# Varying an antibody against the RUNX3 Runt domain

The target is the Runt domain of human Runt-related transcription factor 3.

Target sequence: SMVDVLADHAGELVRTDSPNFLCSVLPSHWRCNKTLPVAFKVVALGDVPDGTVVTVMAGNDENYSAELRNASAVMKNQVARFNDLRFVGRSGRGKSFTLTITVFTNPTQVATYHRAIKVTVDGPREPRR

Starting antibody Fv, with VH and VL each numbered sequentially: VH: QVQLVQSGAEVKKPGASVKVSCKASGYGFSWATFHWVRQAPGQGLEWMGRIFPVVAFTKYAPRLQDRVTMTRDTSTSTVYMELSSLRSEDTAVYYCARLLPSDGPSDYTEFYWGQGTTVTVSS VL: DVVMTQSPLSLPVTLGQPASISCKSSQSVQDDLGKNWLNWFQQRPGQSPRRLIYKASNRDSGVPDRFSGSGSGTDFTLKISRVEAEDVGVYYCMQDLHDPYTFGQGTRLEIK

Co-folded model of the target and the binder:
């Protein structure tokens, strides 16, 4: 069940607003245009055929449609793994992006990851040396 | 190093069932996809199906779907393939294989095979 | 089911010479993002198969660079630039885009 999957993968996967999809936990704060520490993944709980396109869009009230890189992937074995997804657009002071995940089945399915990631020019504070 | 160790050879009579185990060592059990592939004597490879342990998702080859069941046990890092209503044409070596996609930014994957399990069906 | 047709089925080769194996699929194994879901496996006598190539042209870790894959859509080729004695075995292509996943019939490579 979804509860069992989330319990087994705490800190790794998070719910979307859709009961059919989980996705990777993103860092709460990240530098724009920087490679993520772990590839972003979308996990399908119901059958989604191999080769189904999955896209990500990011936005909020300050940046309606943020520029992303590598924001398309294909579903393979119930997982869409995004190869080097990057957030180029910034989310705005004190704000995070909401992600919209679109899975191109017939009919198309949509899942939302609210307040997923804050993206700034400088990123999070670096540890002192 | 990843290693897949399968259960030992089996001799069965027609109409019986067989359950082959495949124990994975190393990391990545839940995120891998496990395939079962069989090879009759002197013949090529036949894909039987796959299981994705995270959600216990299974997909079977249509020719076998009425007779095959694939399961997993995450606590022992083991996948199982059970084939029922055995016939002489099910005599084959049965392989499990593990596909593990990269956790990093690259598109690289790992694909490893078990040693095979010989199943002989004879009257 | 997607039918994978290999040629030749038997391939005798002189040591040190190149070898080429063709694989044709009955329908495209290219996804909407342009990736070709075509794999090549080697099975040495008495051994489990080993993947050589994934996504048509990517060599697996530890596979010698004399092995290369090419092609797209429905037509694919595995090449061995200089055949060595250890290359004896059966080679299979496999598509993993369309369920059920399917293998070609195999090509037996032998040293003549």
């Amino acid at each position: 069940s979804m509860v069992d999957v989330l319990a087994d993968h705490a800190g790794e996967l998070v719910r979307t607003d859709s009961p059919n999809f989980l996705c990777s936990v993103l860092p709460s704060h990240w530098r724009c245009n920087k490679t993520l520490p772990v590839a972003f993944k979308v996990v399908a709980l119901g059958d989604v055929p191999d080769g189904t396109v999955v896209t990500v869009m990011a936005g909020n009230d300050e940046n309606y449609s943020a520029e992303l890189r590598n924001a398309s992937a294909v579903m393979k074995n119930q997982v869409a793994r995004f190869n080097d997804l990057r957030f180029v657009g910034r989310s705005g002071r004190g704000k995070s992006f909401t992600l919209t995940i679109t899975v191109f089945t017939n009919p198309t399915q949509v899942a939302t990851y609210h307040r997923a990631i804050k993206v700034t020019v400088d990123g999070p504070r670096e540890p002192r040396r | 190093q990843v290693q897949l160790v399968q259960s030992g050879a089996e001799v069965k009579k027609p109409g019986a069932s067989v359950k082959v185990s495949c124990k994975a060592s190393g990391y990545g059990f839940s995120w891998a996809t496990f395939h079962w592939v069989r090879q009759a004597p002197g013949q090529g490879l036949e894909w039987m199906g796959r299981i994705f342990p995270v959600v216990a998702f299974t997909k079977y080859a249509p020719r076998l779907q009425d007779r095959v069941t694939m399961t997993r046990d995450t606590s022992t890092s083991t996948v199982y393939m059970e084939l029922s209503s055995l016939r002489s044409e099910d005599t084959a070596v049965y392989y499990c294989a593990r596909l593990l996609p990269s956790d990093g930014p690259s598109d690289y994957t790992e694909f490893y095979w078990g040693q095979g399990t010989t199943v002989t069906v004879s009257s | 089911d997607v039918v994978m047709t290999q040629s030749p089925l038997s391939l005798p080769v002189t040591l040190g010479q190149p070898a080429s194996i063709s694989c044709k699929s009955s329908q495209s194994v290219q996804d909407d993002l342009g990736k070709n879901w075509l794999n090549w496996f080697q099975q040495r006598p008495g051994q489990s198969p080993r993947r050589l190539i994934y996504k048509a042209s990517n060599r697996d870790s530890g596979v010698p660079d004399r092995f290369s894959g090419s092609g797209s859509g429905t037509d694919f080729t595995l090449k061995i630039s200089r055949v060595e004695a250890e290359d004896v075995g059966v080679y299979y292509c496999m598509q993993d885009l369309h369920d059920p996943y399917t293998f070609g019939q195999g090509t037996r490579l032998e040293i003549k």

Every structure and binding outcome here is predicted by computer rather than measured.

## The VH loops around target Arg81 and Gln78

Does VH p.Ser102Asp weaken binding? Probably, the prediction suggests. In CDR-H3, a backbone hydrogen bond to target Arg81 gives way to a salt bridge. However, VH Asp103 and Gly104 lose their backbone bonds to the target, which may outweigh the new charge pair.

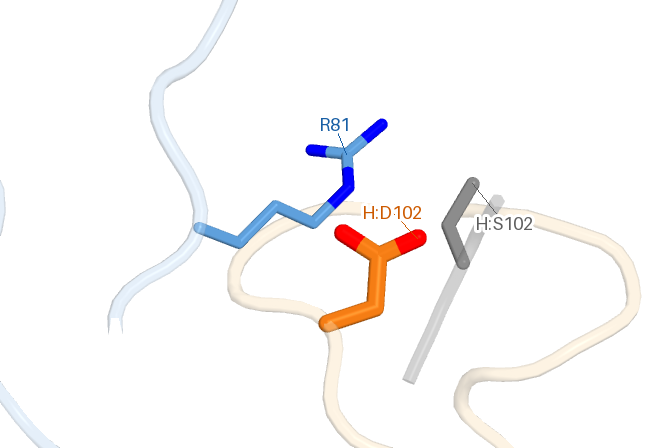
VH p.Ser102Asp beside target Arg81, with the old binder overlaid on the new pose: old side chain gray, new orange, target blue. In every panel, a dashed line is a polar contact in that particular model; only those that persist from model to model count as bonds in the text.

How does VH p.Ser106Gly affect the thermodynamic favourability of binding? It is predicted to go up. This CDR-H3 position keeps its backbone hydrogen bond to target Arg81 and now also bonds to target Asn83, perhaps because glycine allows a backbone shape that serine resists. The substitution joins the parent sequence, the running best on which each step builds.

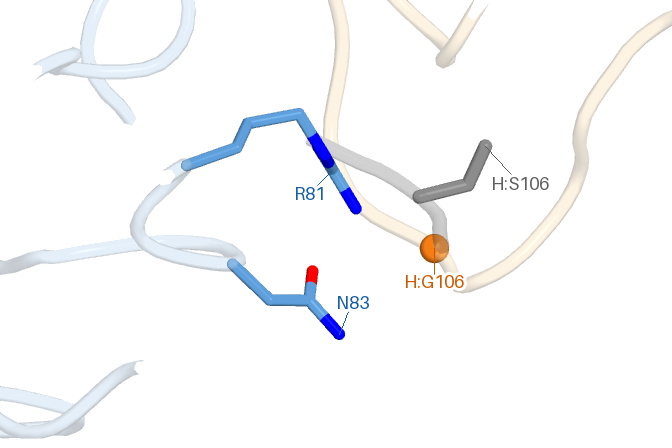
VH p.Ser106Gly with target Arg81 and Asn83.

Does the VH p.Phe52Leu variant still hold onto the target as well as before? Yes, about as well in the model. The CDR-H2 ring rests against target Gln78 and Val79, whereas leucine only grazes them, so that packing seems dispensable. The parent sequence keeps phenylalanine.

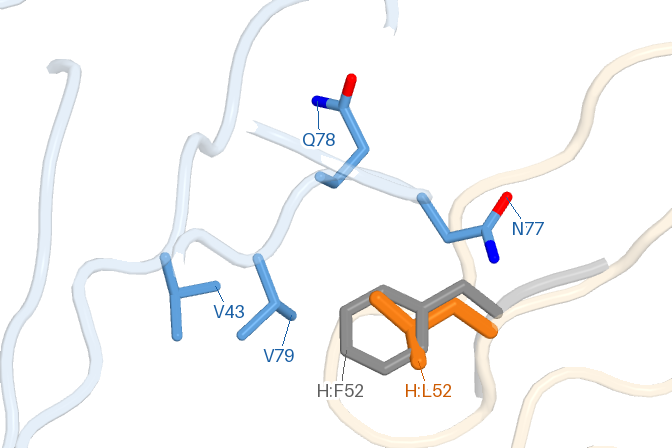
VH p.Phe52Leu with target Val43, Asn77, Gln78 and Val79.

Does VH p.Pro105Thr hurt binding? Yes, predicted binding suffers badly. Proline lies against target Thr35 and Asp84, while threonine merely brushes target Asn83. Contacts shift elsewhere too, and VH Arg50 loses its salt bridge to target Asp50. Proline's rigid ring may hold CDR-H3 in a shape that seats the whole antibody.

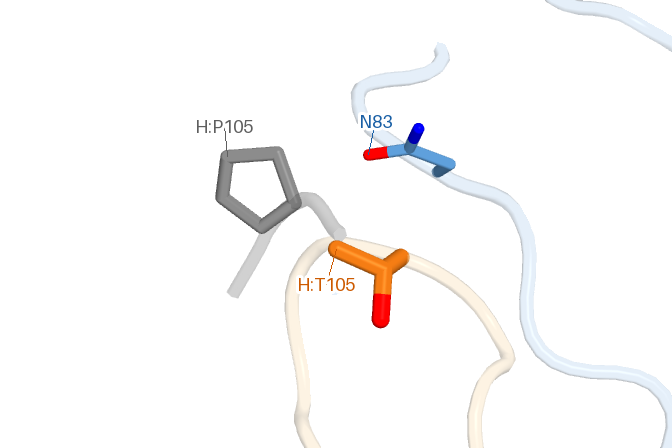
VH p.Pro105Thr near target Asn83, with the old binder overlaid on the new pose.

Does VH p.Val55Ile weaken binding? No, it is predicted to strengthen it. Valine in CDR-H2 meets target Leu45, and isoleucine also reaches target Val5, Val43 and Gln78. Its extra carbon plausibly covers this largely hydrophobic patch better. The substitution is carried forward.

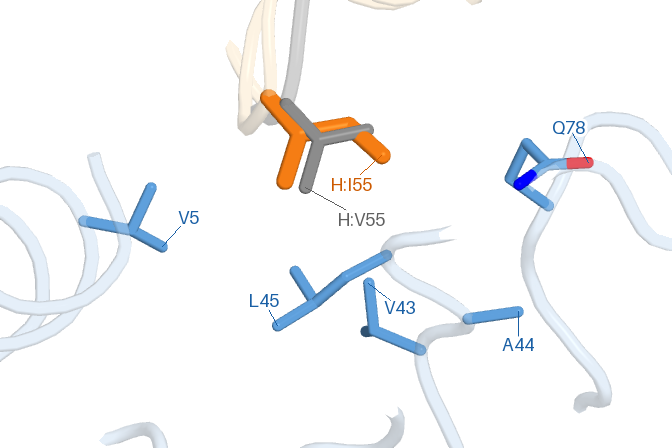
VH p.Val55Ile among target Val5, Val43, Leu45 and Gln78.

## CDR-H1 and CDR-L3

What does VH p.Ser30Leu + VL p.Tyr101Thr do to the favourability of binding? It falls steeply in the prediction. Leucine in CDR-H1 settles against target His9, which serine hardly reached. In CDR-L3, threonine gives up tyrosine's hydrogen bonds to target Asp50, Lys76 and Asn77, probably being too short. That looks the likelier cause, though neither substitution is tested alone.

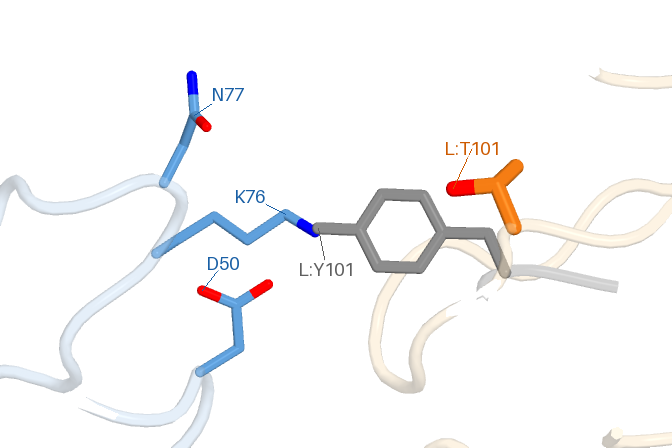
VL p.Tyr101Thr with target Asp50, Lys76 and Asn77.

Does the VH p.Trp31His + VL p.Tyr101Glu variant hold on as well as the parent sequence? No, its predicted hold is far weaker. The CDR-H1 tryptophan hydrogen-bonds to target Glu12 and covers target Leu13, Lys41 and Val43. Histidine offers less surface, and glutamate could repel target Asp50. The variant cannot be placed reliably, however, so both explanations are conjecture.

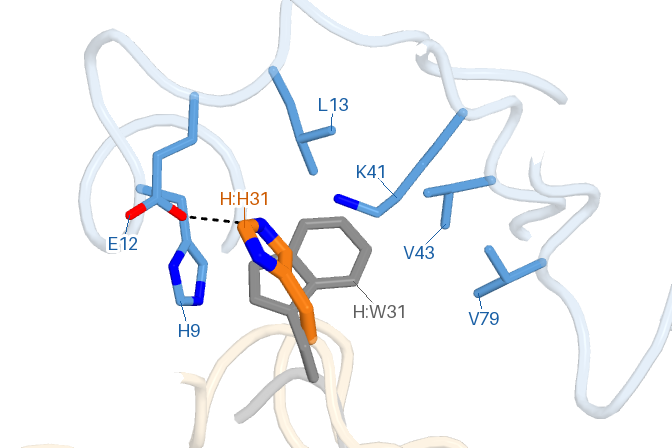
VH p.Trp31His with target Glu12, Leu13, Lys41 and Val43.

Does VL p.Asp96Trp hurt binding? Yes, severely, according to the model. The CDR-L3 aspartate forms a salt bridge and a backbone hydrogen bond with target Lys76. A bulky neutral ring cannot replace that charge pairing, a plausible cause, although the new binding geometry is too uncertain to interpret.

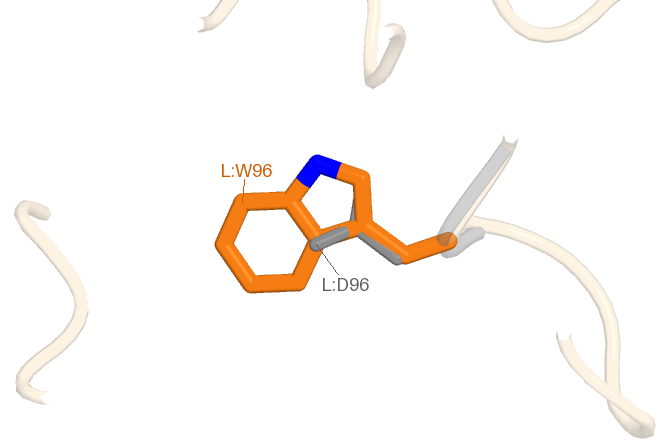
VL p.Asp96Trp, with the old binder overlaid on the new pose.

## The patch around target Val5 and Leu13

Does VH p.Val54Leu + VL p.Asp32Pro weaken binding? No, computed binding strengthens. In CDR-H2, leucine keeps valine's contact with target His9 and extends to target Val5, Leu13 and Val43, though VH Ile55 lets go of target Val5. In CDR-L1, proline sits against target Val53, which aspartate only skimmed. Either gain in hydrophobic packing could be responsible, and both substitutions enter the parent sequence.

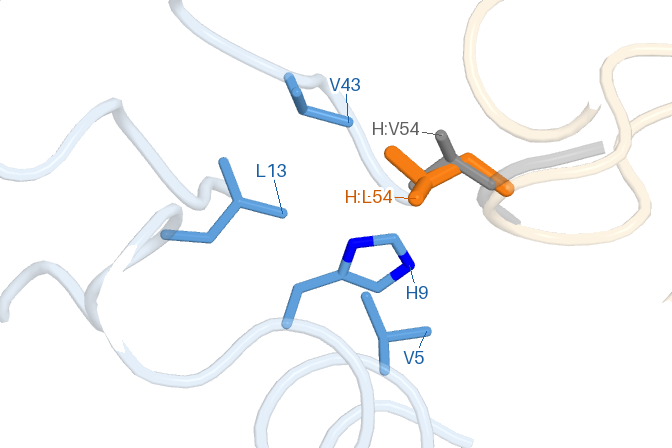
VH p.Val54Leu with target Val5, His9, Leu13 and Val43.

How does the favourability of binding respond to VH p.Leu54Trp? It is predicted to drop sharply. Tryptophan retains leucine's partners, reaches target Leu22 and hydrogen-bonds to target His9. Meanwhile, VH Trp31 trades its grip on target Glu12 for target His9. The large ring may displace this neighbour, costing more than the added contacts return.

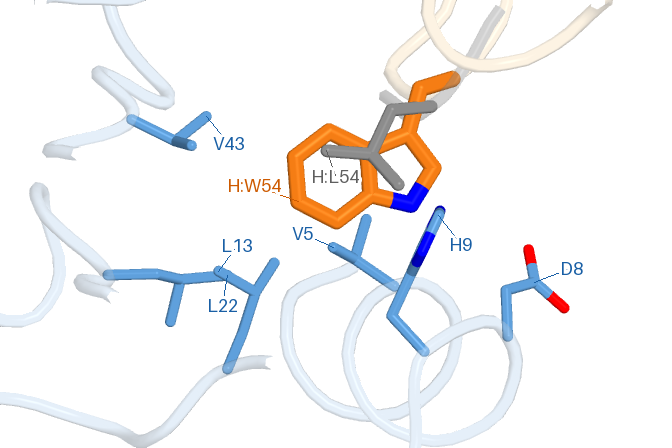
VH p.Leu54Trp with target Val5, His9, Leu13, Leu22 and Val43.

## Across the VH side of the interface

Does the VH p.Arg50Asn + VH p.Gly104Trp variant hold on as well as before? Yes, its modelled hold is similar. Asparagine keeps the CDR-H2 hydrogen bond to target Asn77 but loses the salt bridge to target Asp50. VH Lys59 switches there from target Asp47, possibly compensating. In CDR-H3, tryptophan preserves glycine's backbone bond to target Arg81. Neither substitution is retained.

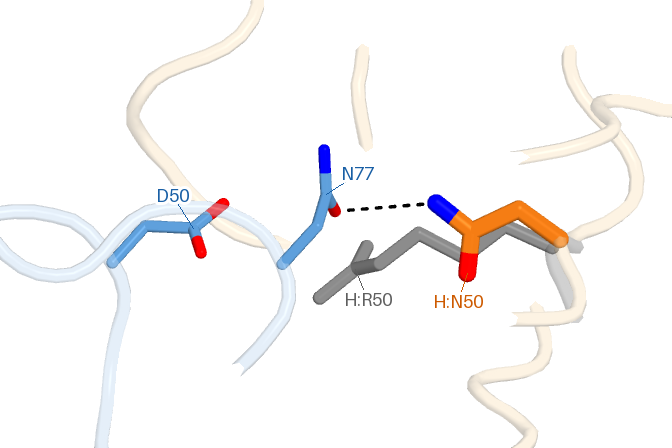
VH p.Arg50Asn with target Asp50 and Asn77.

Does VH p.Pro101Trp hurt binding? No, predicted binding is essentially unchanged. Tryptophan in CDR-H3 leans on target Arg81, which proline scarcely met, while VH Arg50 loses its hydrogen bond to target Asn77. The effects may cancel, and proline stays.

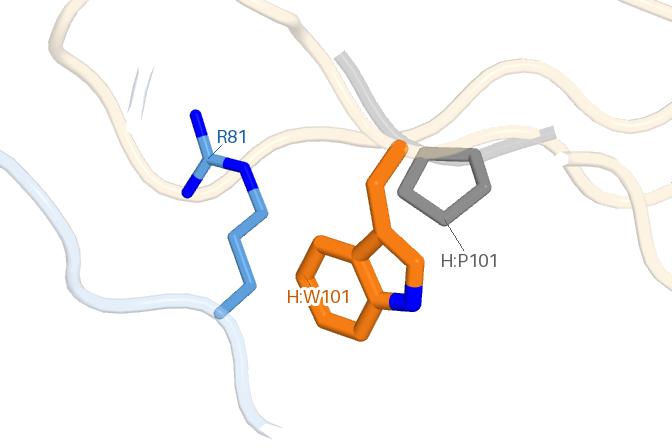
VH p.Pro101Trp beside target Arg81.

Does VH p.Pro53Val weaken binding? No, it looks unaffected in the model. Neither residue makes lasting contact with the target from this CDR-H2 position, and the hydrogen bonds gained and lost elsewhere have no evident net effect. The parent sequence stands.

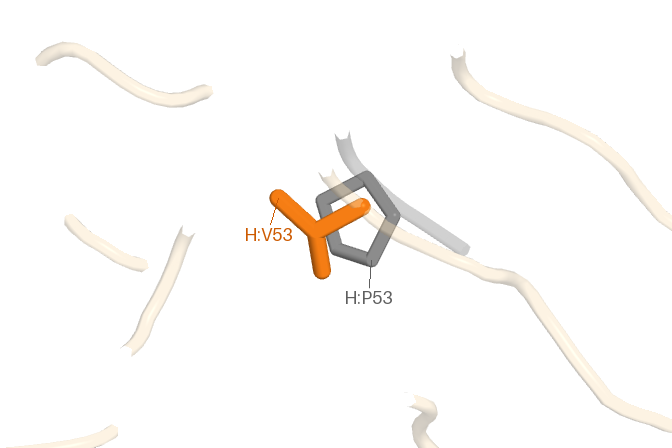
A close-up of VH p.Pro53Val.

How is the favourability of binding affected by VH p.Ser30Gln + VH p.Ile55Asn? The prediction has it falling a long way. Glutamine reaches target Val5 and hydrogen-bonds to target Asp8. Asparagine replaces packing against target Leu45 with a hydrogen bond to its backbone, and VH Trp31 again loses target Glu12. Polar groups may suit this hydrophobic patch poorly, but the substitutions' effects cannot be separated.

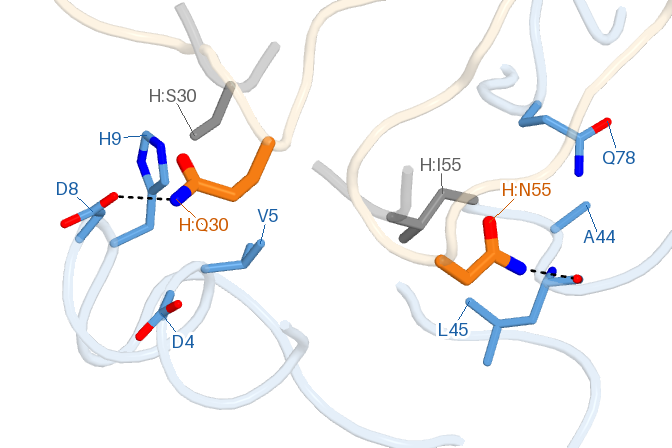
VH p.Ser30Gln + VH p.Ile55Asn with target Val5, Asp8, His9 and Leu45.

Does the VH p.Leu99Glu variant keep its hold on the target? Yes, it is expected to bind about as well. Leucine in CDR-H3 lightly touches target Asn77, whereas glutamate forms a salt bridge with target Lys76. Lost backbone bonds from VH Ser102 and Asp103 may offset that gain. Leucine remains.

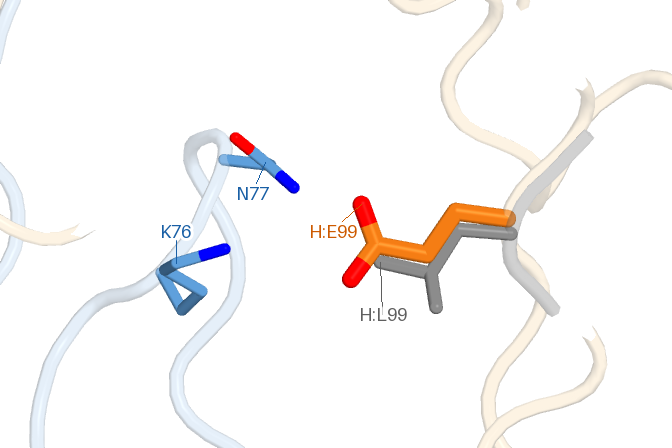
VH p.Leu99Glu with target Lys76 and Asn77.

Does VH p.Phe52Leu hurt binding now that VH Leu54 and Ile55 are nearby? No, computed binding again hardly moves. Packing against target Gln78 and Val79 loosens as before, while VH Ile55 gains target Val5 and VH Leu54 loses target Leu13. The substitution is not adopted.

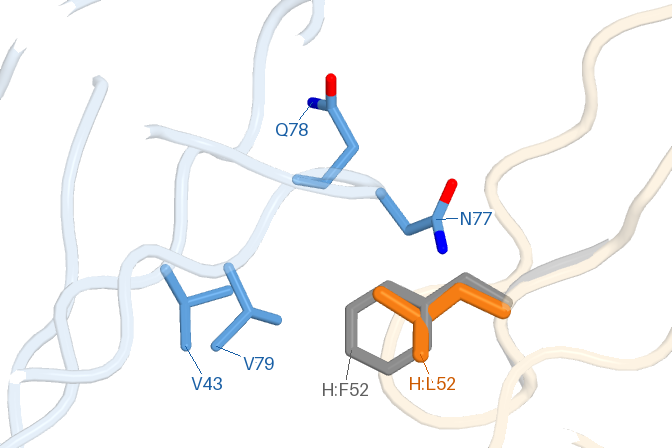
VH p.Phe52Leu beside target Val43, Asn77, Gln78 and Val79.

Does VH p.Phe57Gln weaken binding? Yes, slightly, in the prediction. The CDR-H2 ring lies against target Asp47 and Gln78, and glutamine hydrogen-bonds to both but packs against only the latter. Because polar groups must shed water to pair up, those bonds may not quite repay the lost ring.

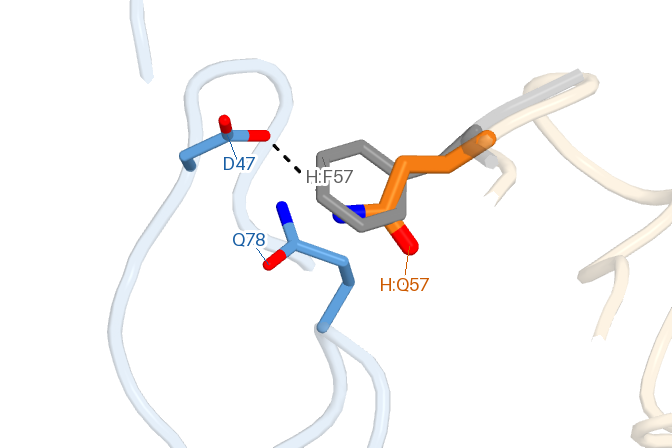
VH p.Phe57Gln with target Asp47 and Gln78.

## The whole interface

The best design combines VH p.Val54Leu + VH p.Val55Ile + VH p.Ser106Gly + VL p.Asp32Pro and is predicted to bind far better than the start.

Its sequence: VH: QVQLVQSGAEVKKPGASVKVSCKASGYGFSWATFHWVRQAPGQGLEWMGRIFPLIAFTKYAPRLQDRVTMTRDTSTSTVYMELSSLRSEDTAVYYCARLLPSDGPGDYTEFYWGQGTTVTVSS VL: DVVMTQSPLSLPVTLGQPASISCKSSQSVQDPLGKNWLNWFQQRPGQSPRRLIYKASNRDSGVPDRFSGSGSGTDFTLKISRVEAEDVGVYYCMQDLHDPYTFGQGTRLEIK

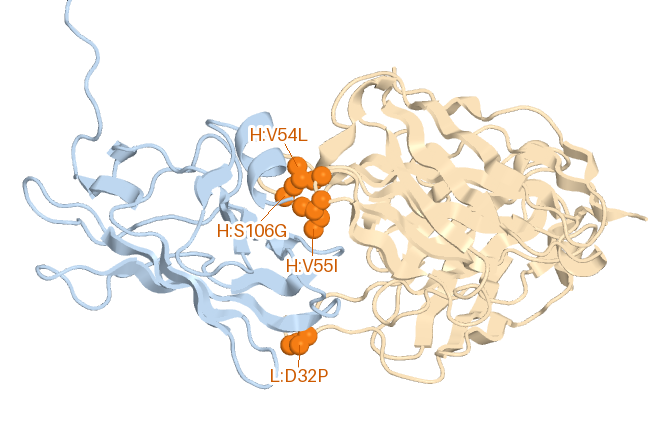
The final complex, target pale blue and binder pale orange, with side chains that differ from the start as orange spheres.

Over target Val5, Leu13, Val43 and Leu45, the predictions favour medium-sized hydrophobic side chains, as in VH Leu54 and Ile55, alongside VH Trp31 bonded to target Glu12. Around target Asp50, Lys76 and Asn77, they favour the negative charge of VL Asp96 and the long hydrogen-bonding reach of VL Tyr101. Nonpolar VL Pro32 appears to suit target Val53. The support for VH Trp31, VL Tyr101 and VL Pro32 comes from paired substitutions, so it is less direct.

Near target Arg81 and Asn83, the predictions favour a CDR-H3 that binds through its backbone, with proline at VH 105 and glycine at VH 106. VH positions 52, 53, 99 and 101 tolerate the alternatives tried. The models argue against tryptophan at VH 54 or VL 96, more tentatively against polar replacements at VH 55 and 57, and against adding a contact that disrupts its neighbours' hydrogen bonds.